# A helical minibinder on the N-terminal face of PerR

The surface that the binder covered lay in the N-terminal part of PerR, the peroxide-responsive transcriptional repressor from Paenibacillus. It ran along the target's first helix, through the following loop and onto the start of the next helix, and took in a neighbouring loop and helix from further down the chain. All structures and outcomes described here were computed, and none was measured in an experiment.

The target sequence: MTVHLEQALAKLKTTGVRMTPQRHAILSFLLDSMTHPTADDIYKSLESKFPNMSVATVYNNLKVFIEAGLVRELTYGDSSSRFDADMTDHYHALCEVCGKITDFEYPPLHDVEQTAAHQTGFKVRGHRLEVYGVCADCTGITKH

The starting binder, 87 residues long: SVLRDVLREVEEDMAFLEGARRQLRAGDDPREILRQLRNYFGDAGPDINDPALPDAEVARQLMASVESNLRALEYMRRLFRRLIAAQ

Predicted starting complex, target first:
Amino acid sequence: MTVHLEQALAKLKTTGVRMTPQRHAILSFLLDSMTHPTADDIYKSLESKFPNMSVATVYNNLKVFIEAGLVRELTYGDSSSRFDADMTDHYHALCEVCGKITDFEYPPLHDVEQTAAHQTGFKVRGHRLEVYGVCADCTGITKH
Amino acid sequence: SVLRDVLREVEEDMAFLEGARRQLRAGDDPREILRQLRNYFGDAGPDINDPALPDAEVARQLMASVESNLRALEYMRRLFRRLIAAQ
């Protein structure tokens, strides 16, 4: 968390964005989250700390983070957008039964990016990876 | 360093909010204080939008907002001082 926070601060400084208490709280919530919260989830978690902060203010700060490359907006089907801090090299597994999105860690796929750049001549800027299946709760297998 | 720059900004924001708190305690016009906070913090400023609220209620909500932000900034100041000291 500390290393990721410093990396996030460095990115924000390059964009000229000032770190406010609300921005710090939202970013810290996302960096600590094991889920992919909606703007409303973030608002509800922080409303007692910031009694005059609206859900619109939360969303506006999330857009600032998206433009700075710190946060990724996840949109699946008809659901409200979910947000993920884009400071760790992790990927997503989607349950096709319940819609749960679970993080998993894997070393960054630099070799895949290099291979793609070599074969296509692209100046490769990144990649996305998602895996799909049935989560353990939906299969009933994780109870050990 | 970026940590020192952020710490400087935290301390500037604390000084501004401490001034706003003094104005509120002195009974200064709370709608003018609200305007000043919105000008300073932009989108992160207090979200008090009902024009029908009595000035006393605006002042009460502003004080709550100022004090919550000061608590958060005090935590951030302590955190960043610790991180800088660990370098």

Helix 1 of the binder lay against Glu6, Leu9, Lys13 and Arg18 of the target. Helix 3 reached from the target's Asn52, across Pro21 and His24, to Thr2, and the loop after helix 2 touched the target's Thr20. Each variant was made from the baseline, meaning the best design up to that point, and was compared with it. The starting design was the first baseline.

## Helix 3 over the target's Pro21 and Asn52

What N69Y produced in the prediction was essentially unaltered binding. Asn69, midway along the binder's helix 3, had rested on the target's Pro21 and hydrogen-bonded to Gln22. The tyrosine kept a bond to Gln22 but leaned on the target's Phe50 in place of the proline, while the binder's Ser65 picked up a hydrogen bond to the target's Asn52. It looked like an even exchange, and Asn69 stayed.

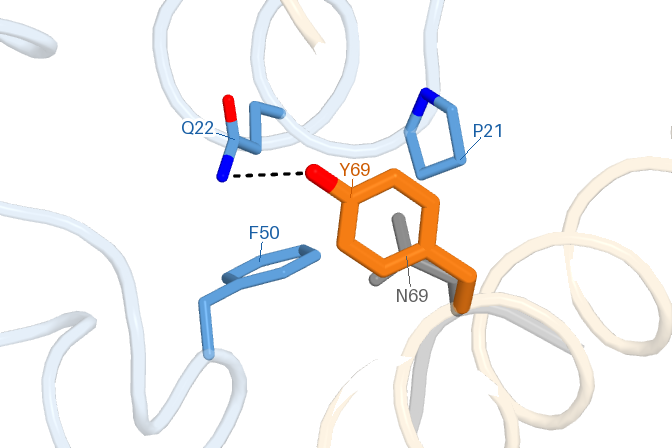
N69Y is shown with Pro21, Gln22 and Phe50 of the target, the old side chain in gray, the new one in orange and the target's residues in blue. Throughout, dashed lines are the polar contacts of just the one model drawn; a bond that most other predictions lack is treated as absent in the text.

Under L73P, predicted affinity for the target fell steeply. Leu73, a turn further along helix 3, had sat against the target's Pro21, and with proline there the binder could no longer be placed reliably on PerR. Proline lacks the amide hydrogen that a helix needs for its backbone bonding, so the likely cause was distortion of a helix that supplied much of the interface. The mutation was dropped.

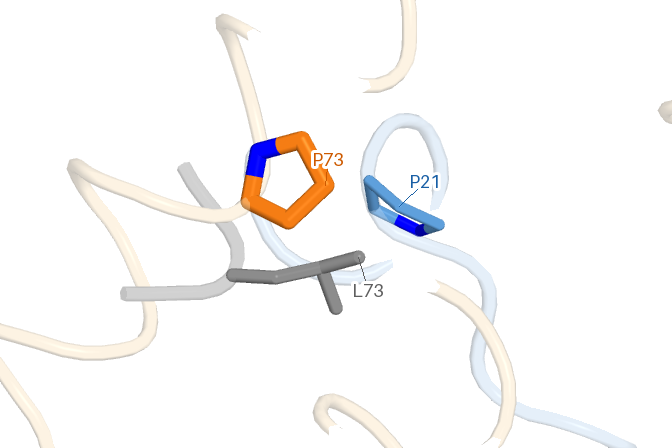
L73P is shown with the target's Pro21.

S65N appeared to have no real effect on modelled binding. Ser65 of helix 3 had only grazed the target's Pro51 and Asn52, and the asparagine did no more than brush Asn52. Elsewhere, the binder's Tyr40 gained a hydrogen bond to the target's Arg18, without evident benefit. One small polar residue probably served as well as another at so marginal a position, and the baseline was unchanged.

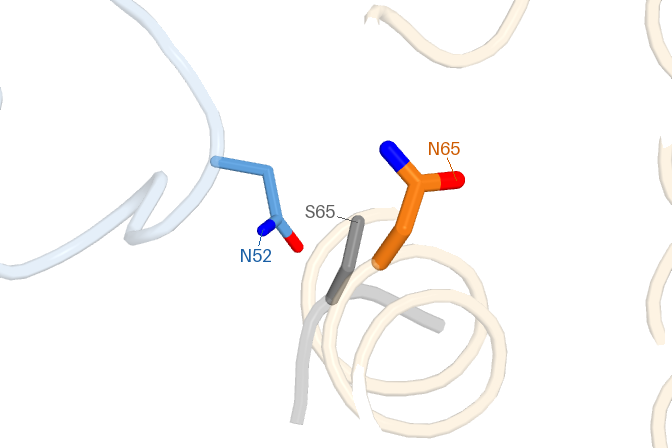
S65N is shown beside Asn52 of the target.

What L73V gave was about the same computed affinity as the baseline. Valine lay against the target's Pro21 as leucine had, and hydrogen bonds appeared from the binder's Tyr40 to the target's Arg18 and from the binder's Asp47 to the target's Thr57. That a shorter aliphatic side chain sufficed supported the idea that proline had done its damage through the backbone. Leu73 was retained.

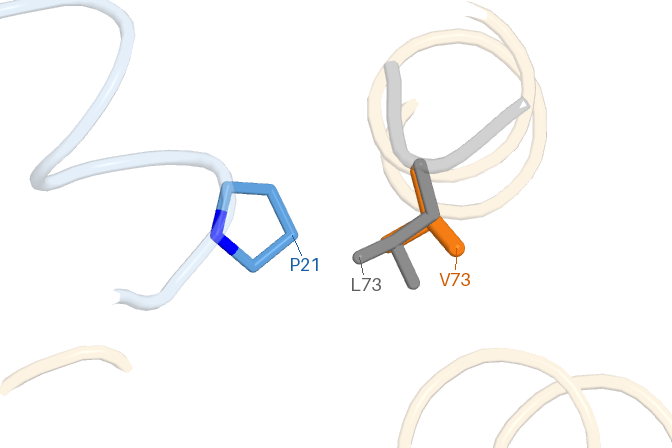
L73V is drawn next to Pro21 of the target.

## The target's first helix and Arg18

Under E9F, the expected affinity dropped sharply. Glu9, on the binder's helix 1, had formed a salt bridge with the target's Lys13 and lain along Arg18. The phenylalanine variant gave no trustworthy arrangement of the complex, so there were no new contacts to read. The mutation both removed a charge and put a large, nonpolar ring beside basic side chains, and this variant alone could not separate the two effects. It was not carried forward.

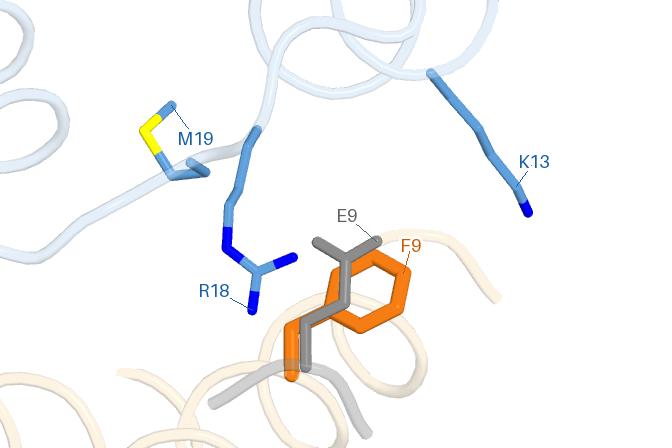
E9F is shown with the target's Lys13, Arg18 and Met19.

F80R appeared to impair predicted binding severely. Phe80, late in helix 3, had made a hydrophobic contact with the target's Leu9, whereas with arginine the binder's position on the target became uncertain. Presumably a guanidinium group was too costly to bury against a leucine, where little could replace the water it gave up. The baseline kept its phenylalanine.

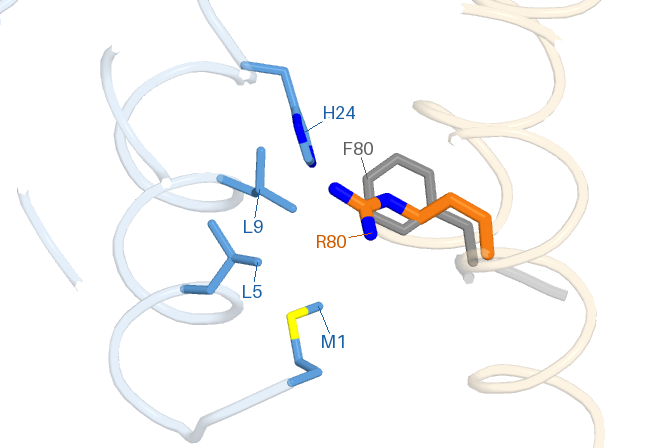
F80R is shown among Met1, Leu5, Leu9 and His24 of the target.

## The target's Lys49 to Pro51 segment

What S68A produced was tighter predicted binding. Ser68 on helix 3 had hydrogen-bonded to the backbone of the target's Lys49; alanine gave up that bond and settled against the target's Pro51. A hydrogen bond near solvent often earns little, because water satisfies both partners about as well. A methyl group suits the nonpolar face of a proline ring, and alanine also favors a helix more than serine does, so either property could have contributed. This variant became the baseline.

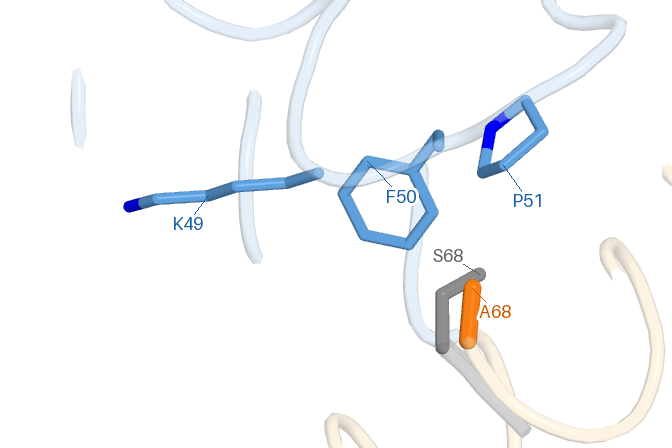
S68A is shown with Lys49, Phe50 and Pro51 of the target.

## The target's N-terminal end

Under L3F, modelled affinity held steady. Leu3, at the start of the binder's helix 1, had touched the target's Glu6, and the larger ring reached Leu9 as well. Against that, the binder's Asn69 came off the target's Pro21, and its Gln87 lost a hydrogen bond to the target's Glu6. The gain and the losses may have cancelled, and Leu3 stayed.

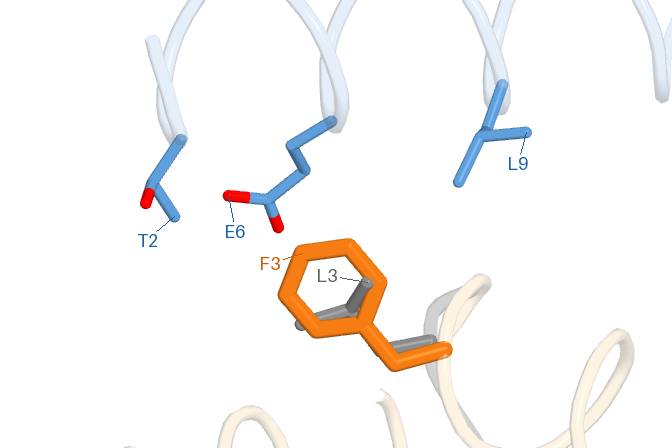
L3F is drawn with the target's Thr2, Glu6 and Leu9.

L83D appeared to weaken binding in the prediction. Leu83, near the end of helix 3, had rested on the target's Thr2. The aspartate turned instead to the target's Met1, touching it and hydrogen-bonding to its backbone. The binder's Leu3 and Phe80 also met Met1, but its Val6 lost contact with the target's Leu9. Contacts with a chain terminus, which is often mobile, were probably poor compensation for hydrophobic contact along the helix, and aspartate is also unfavorable near a helix's C-terminal end. The variant was set aside.

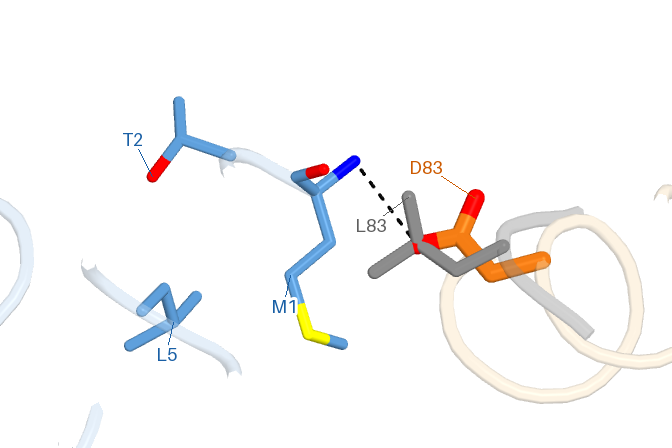
L83D is shown with Met1, Thr2 and Leu5 of the target.

## Around the target's Thr20 and His24

What A44L/L79F produced was weaker computed binding. In the binder's loop, Ala44 had touched the target's Thr20, and leucine extended that contact to Arg23. On helix 3, Leu79 had only skimmed the target's Leu5 and His24, whereas phenylalanine sat properly on Leu5. The binder's Phe80 also reached the target's His24, while its Asn69 lost the target's Pro21. These contacts did not readily explain the decline. Leucine may have been a poor match for polar surroundings, but either mutation could have been responsible, and neither was kept.

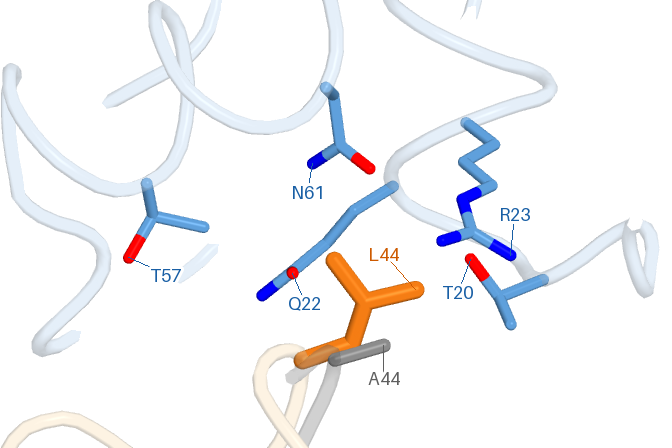
A44L is shown with the target's Thr20, Gln22, Arg23, Thr57 and Asn61.

Under Y40W/F80Y, predicted affinity for the target went up. Tyr40, on the binder's helix 2, had made only glancing contact with the target's Arg18, and the tryptophan had no persistent partner on PerR. At position 80, tyrosine preserved the contact with the target's Leu9 and also lay against His24, forming a hydrogen bond with it. An aromatic ring with a polar tip seemed well suited to a site between a leucine and a histidine. Still, the mutations were not tested separately, and Trp40 could have acted within the binder's own fold. Both joined S68A in the baseline.

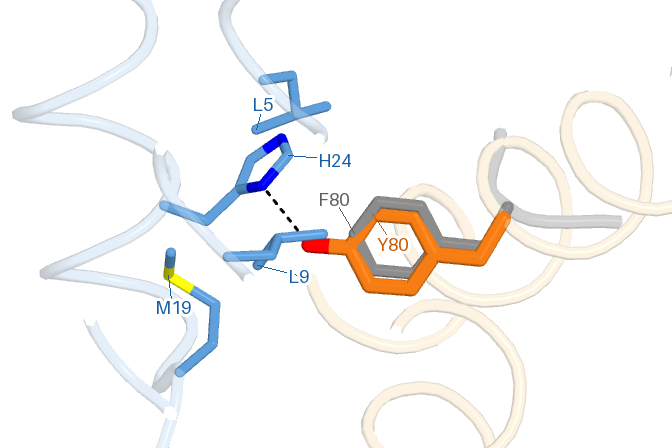
F80Y is shown with Leu5, Leu9, Met19 and His24 of the target.

A44N appeared to improve modelled binding. Where alanine had simply touched the target's Thr20, asparagine hydrogen-bonded to Thr20 and Asn61 and lay against Thr20 and Gln22. Next door, the binder's Asp43 gained a backbone hydrogen bond to the target's Thr57 and a contact with Asn60, and on helix 1 Val6 reached the target's Met19. An amide can both donate and accept hydrogen bonds, which probably let it fasten the loop to this polar patch in a way unavailable to alanine or leucine. A44N was added to the baseline.

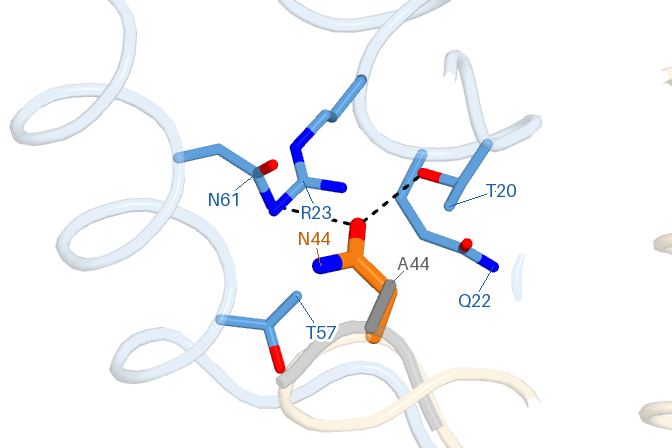
A44N is drawn among Thr20, Gln22, Arg23, Thr57 and Asn61 of the target.

## The polar edges at the target's Arg18 and Ser54

What E12Q produced was no appreciable change in predicted binding. Glu12 on helix 1 had formed a salt bridge with the target's Arg18, and the glutamine made no lasting contact with PerR. The bridge was apparently dispensable, perhaps because the binder's Asp13 also paired with that arginine, and because exposed ion pairs are heavily screened by water. Glu12 remained in the baseline.

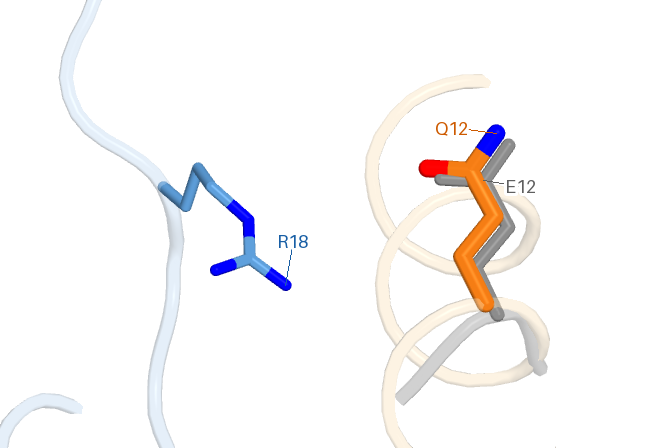
E12Q is shown beside the target's Arg18.

Under D47Q, computed affinity stayed about level. Asp47, in the binder's loop, had made a main-chain hydrogen bond with the backbone of the target's Asn52, and had both touched and hydrogen-bonded to Ser54. Glutamine kept the backbone pairing and the touch but lost the bond to Ser54, while the binder's Asp43 gained one to the target's Asn60. Either the new bond offset the old, or neither mattered much. The mutation was not adopted.

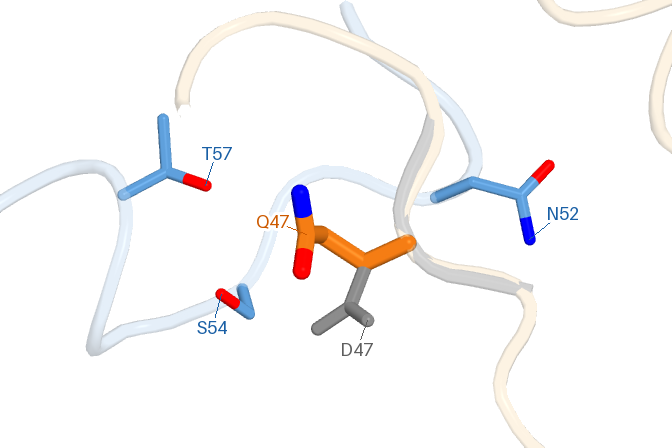
D47Q is shown with Asn52, Ser54 and Thr57 of the target.

D47N appeared to leave predicted binding where it was. Asparagine likewise held the backbone pairing with the target's Asn52 and lay on Ser54 without hydrogen-bonding to it. This time nothing was gained elsewhere, which suggested that the aspartate's charge and its bond to Ser54 had contributed little. Asp47 stayed.

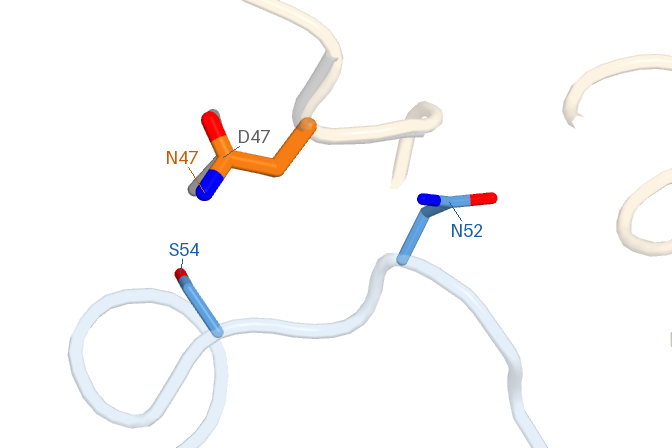
D47N is drawn with the target's Asn52 and Ser54.

What E9S gave, in the prediction, was much the same affinity. In this baseline the binder's Glu9 had bridged to the target's Lys13, lain along Arg18 and made a backbone hydrogen bond to it. Serine lost the salt bridge but still hydrogen-bonded to Arg18. The binder's Trp40 and Phe41 came against the target's Arg18 and Thr20, respectively, while its Val6 left the target's Met19. Since the charge could go without penalty, the large loss with E9F more likely reflected the ring's bulk or nonpolar character, although the two variants came from different baselines. Glu9 was kept.

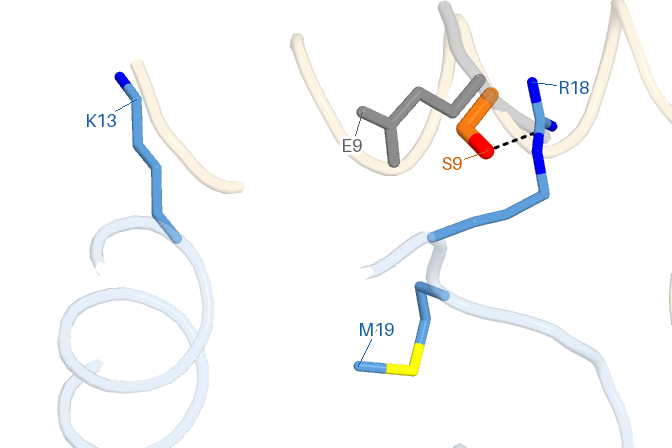
E9S is shown with Lys13, Arg18 and Met19 of the target.

## The interface as a whole

The best design of the series carried Y40W/A44N/S68A/F80Y. It was predicted to bind far better than the starting design, and its interface was modelled with confidence.

Its sequence: SVLRDVLREVEEDMAFLEGARRQLRAGDDPREILRQLRNWFGDNGPDINDPALPDAEVARQLMASVEANLRALEYMRRLYRRLIAAQ

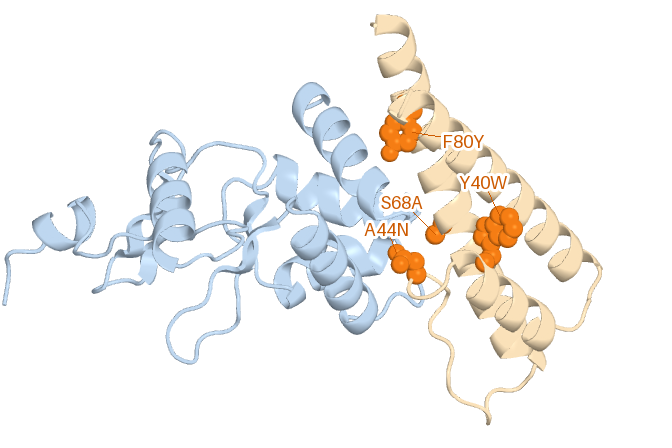
The whole final complex is shown with the target in pale blue, the binder in pale orange and the side chains that differ from the start as orange spheres.

The predictions favored a binder with a largely nonpolar face on helices 1 and 3. Its Val2 and Val6 covered the target's Leu9, and its Ala72, Leu73 and Met76 gathered around the target's Pro21, although of these only position 73 was varied, where leucine and valine served alike. Alanine was preferred to serine at binder position 68, facing the target's Pro51, and leucine to aspartate at 83. Position 80 suited an aromatic ring, with tyrosine spanning the target's Leu9 and His24, though that improvement was seen only together with Trp40.

In the binder's loop, the predictions favored asparagine at 44, hydrogen-bonded to the target's Thr20 and Asn61. Other polar positions were more permissive: the acids at 9, 12 and 47 could each give way to a neutral polar residue, and position 47 kept its backbone pairing with the target's Asn52 with every side chain tried. What the predictions disfavored was aspartate at 83, the A44L/L79F pair and, most strongly, proline within helix 3 at 73, a bulky nonpolar ring at 9, and arginine at 80 facing the target's Leu9.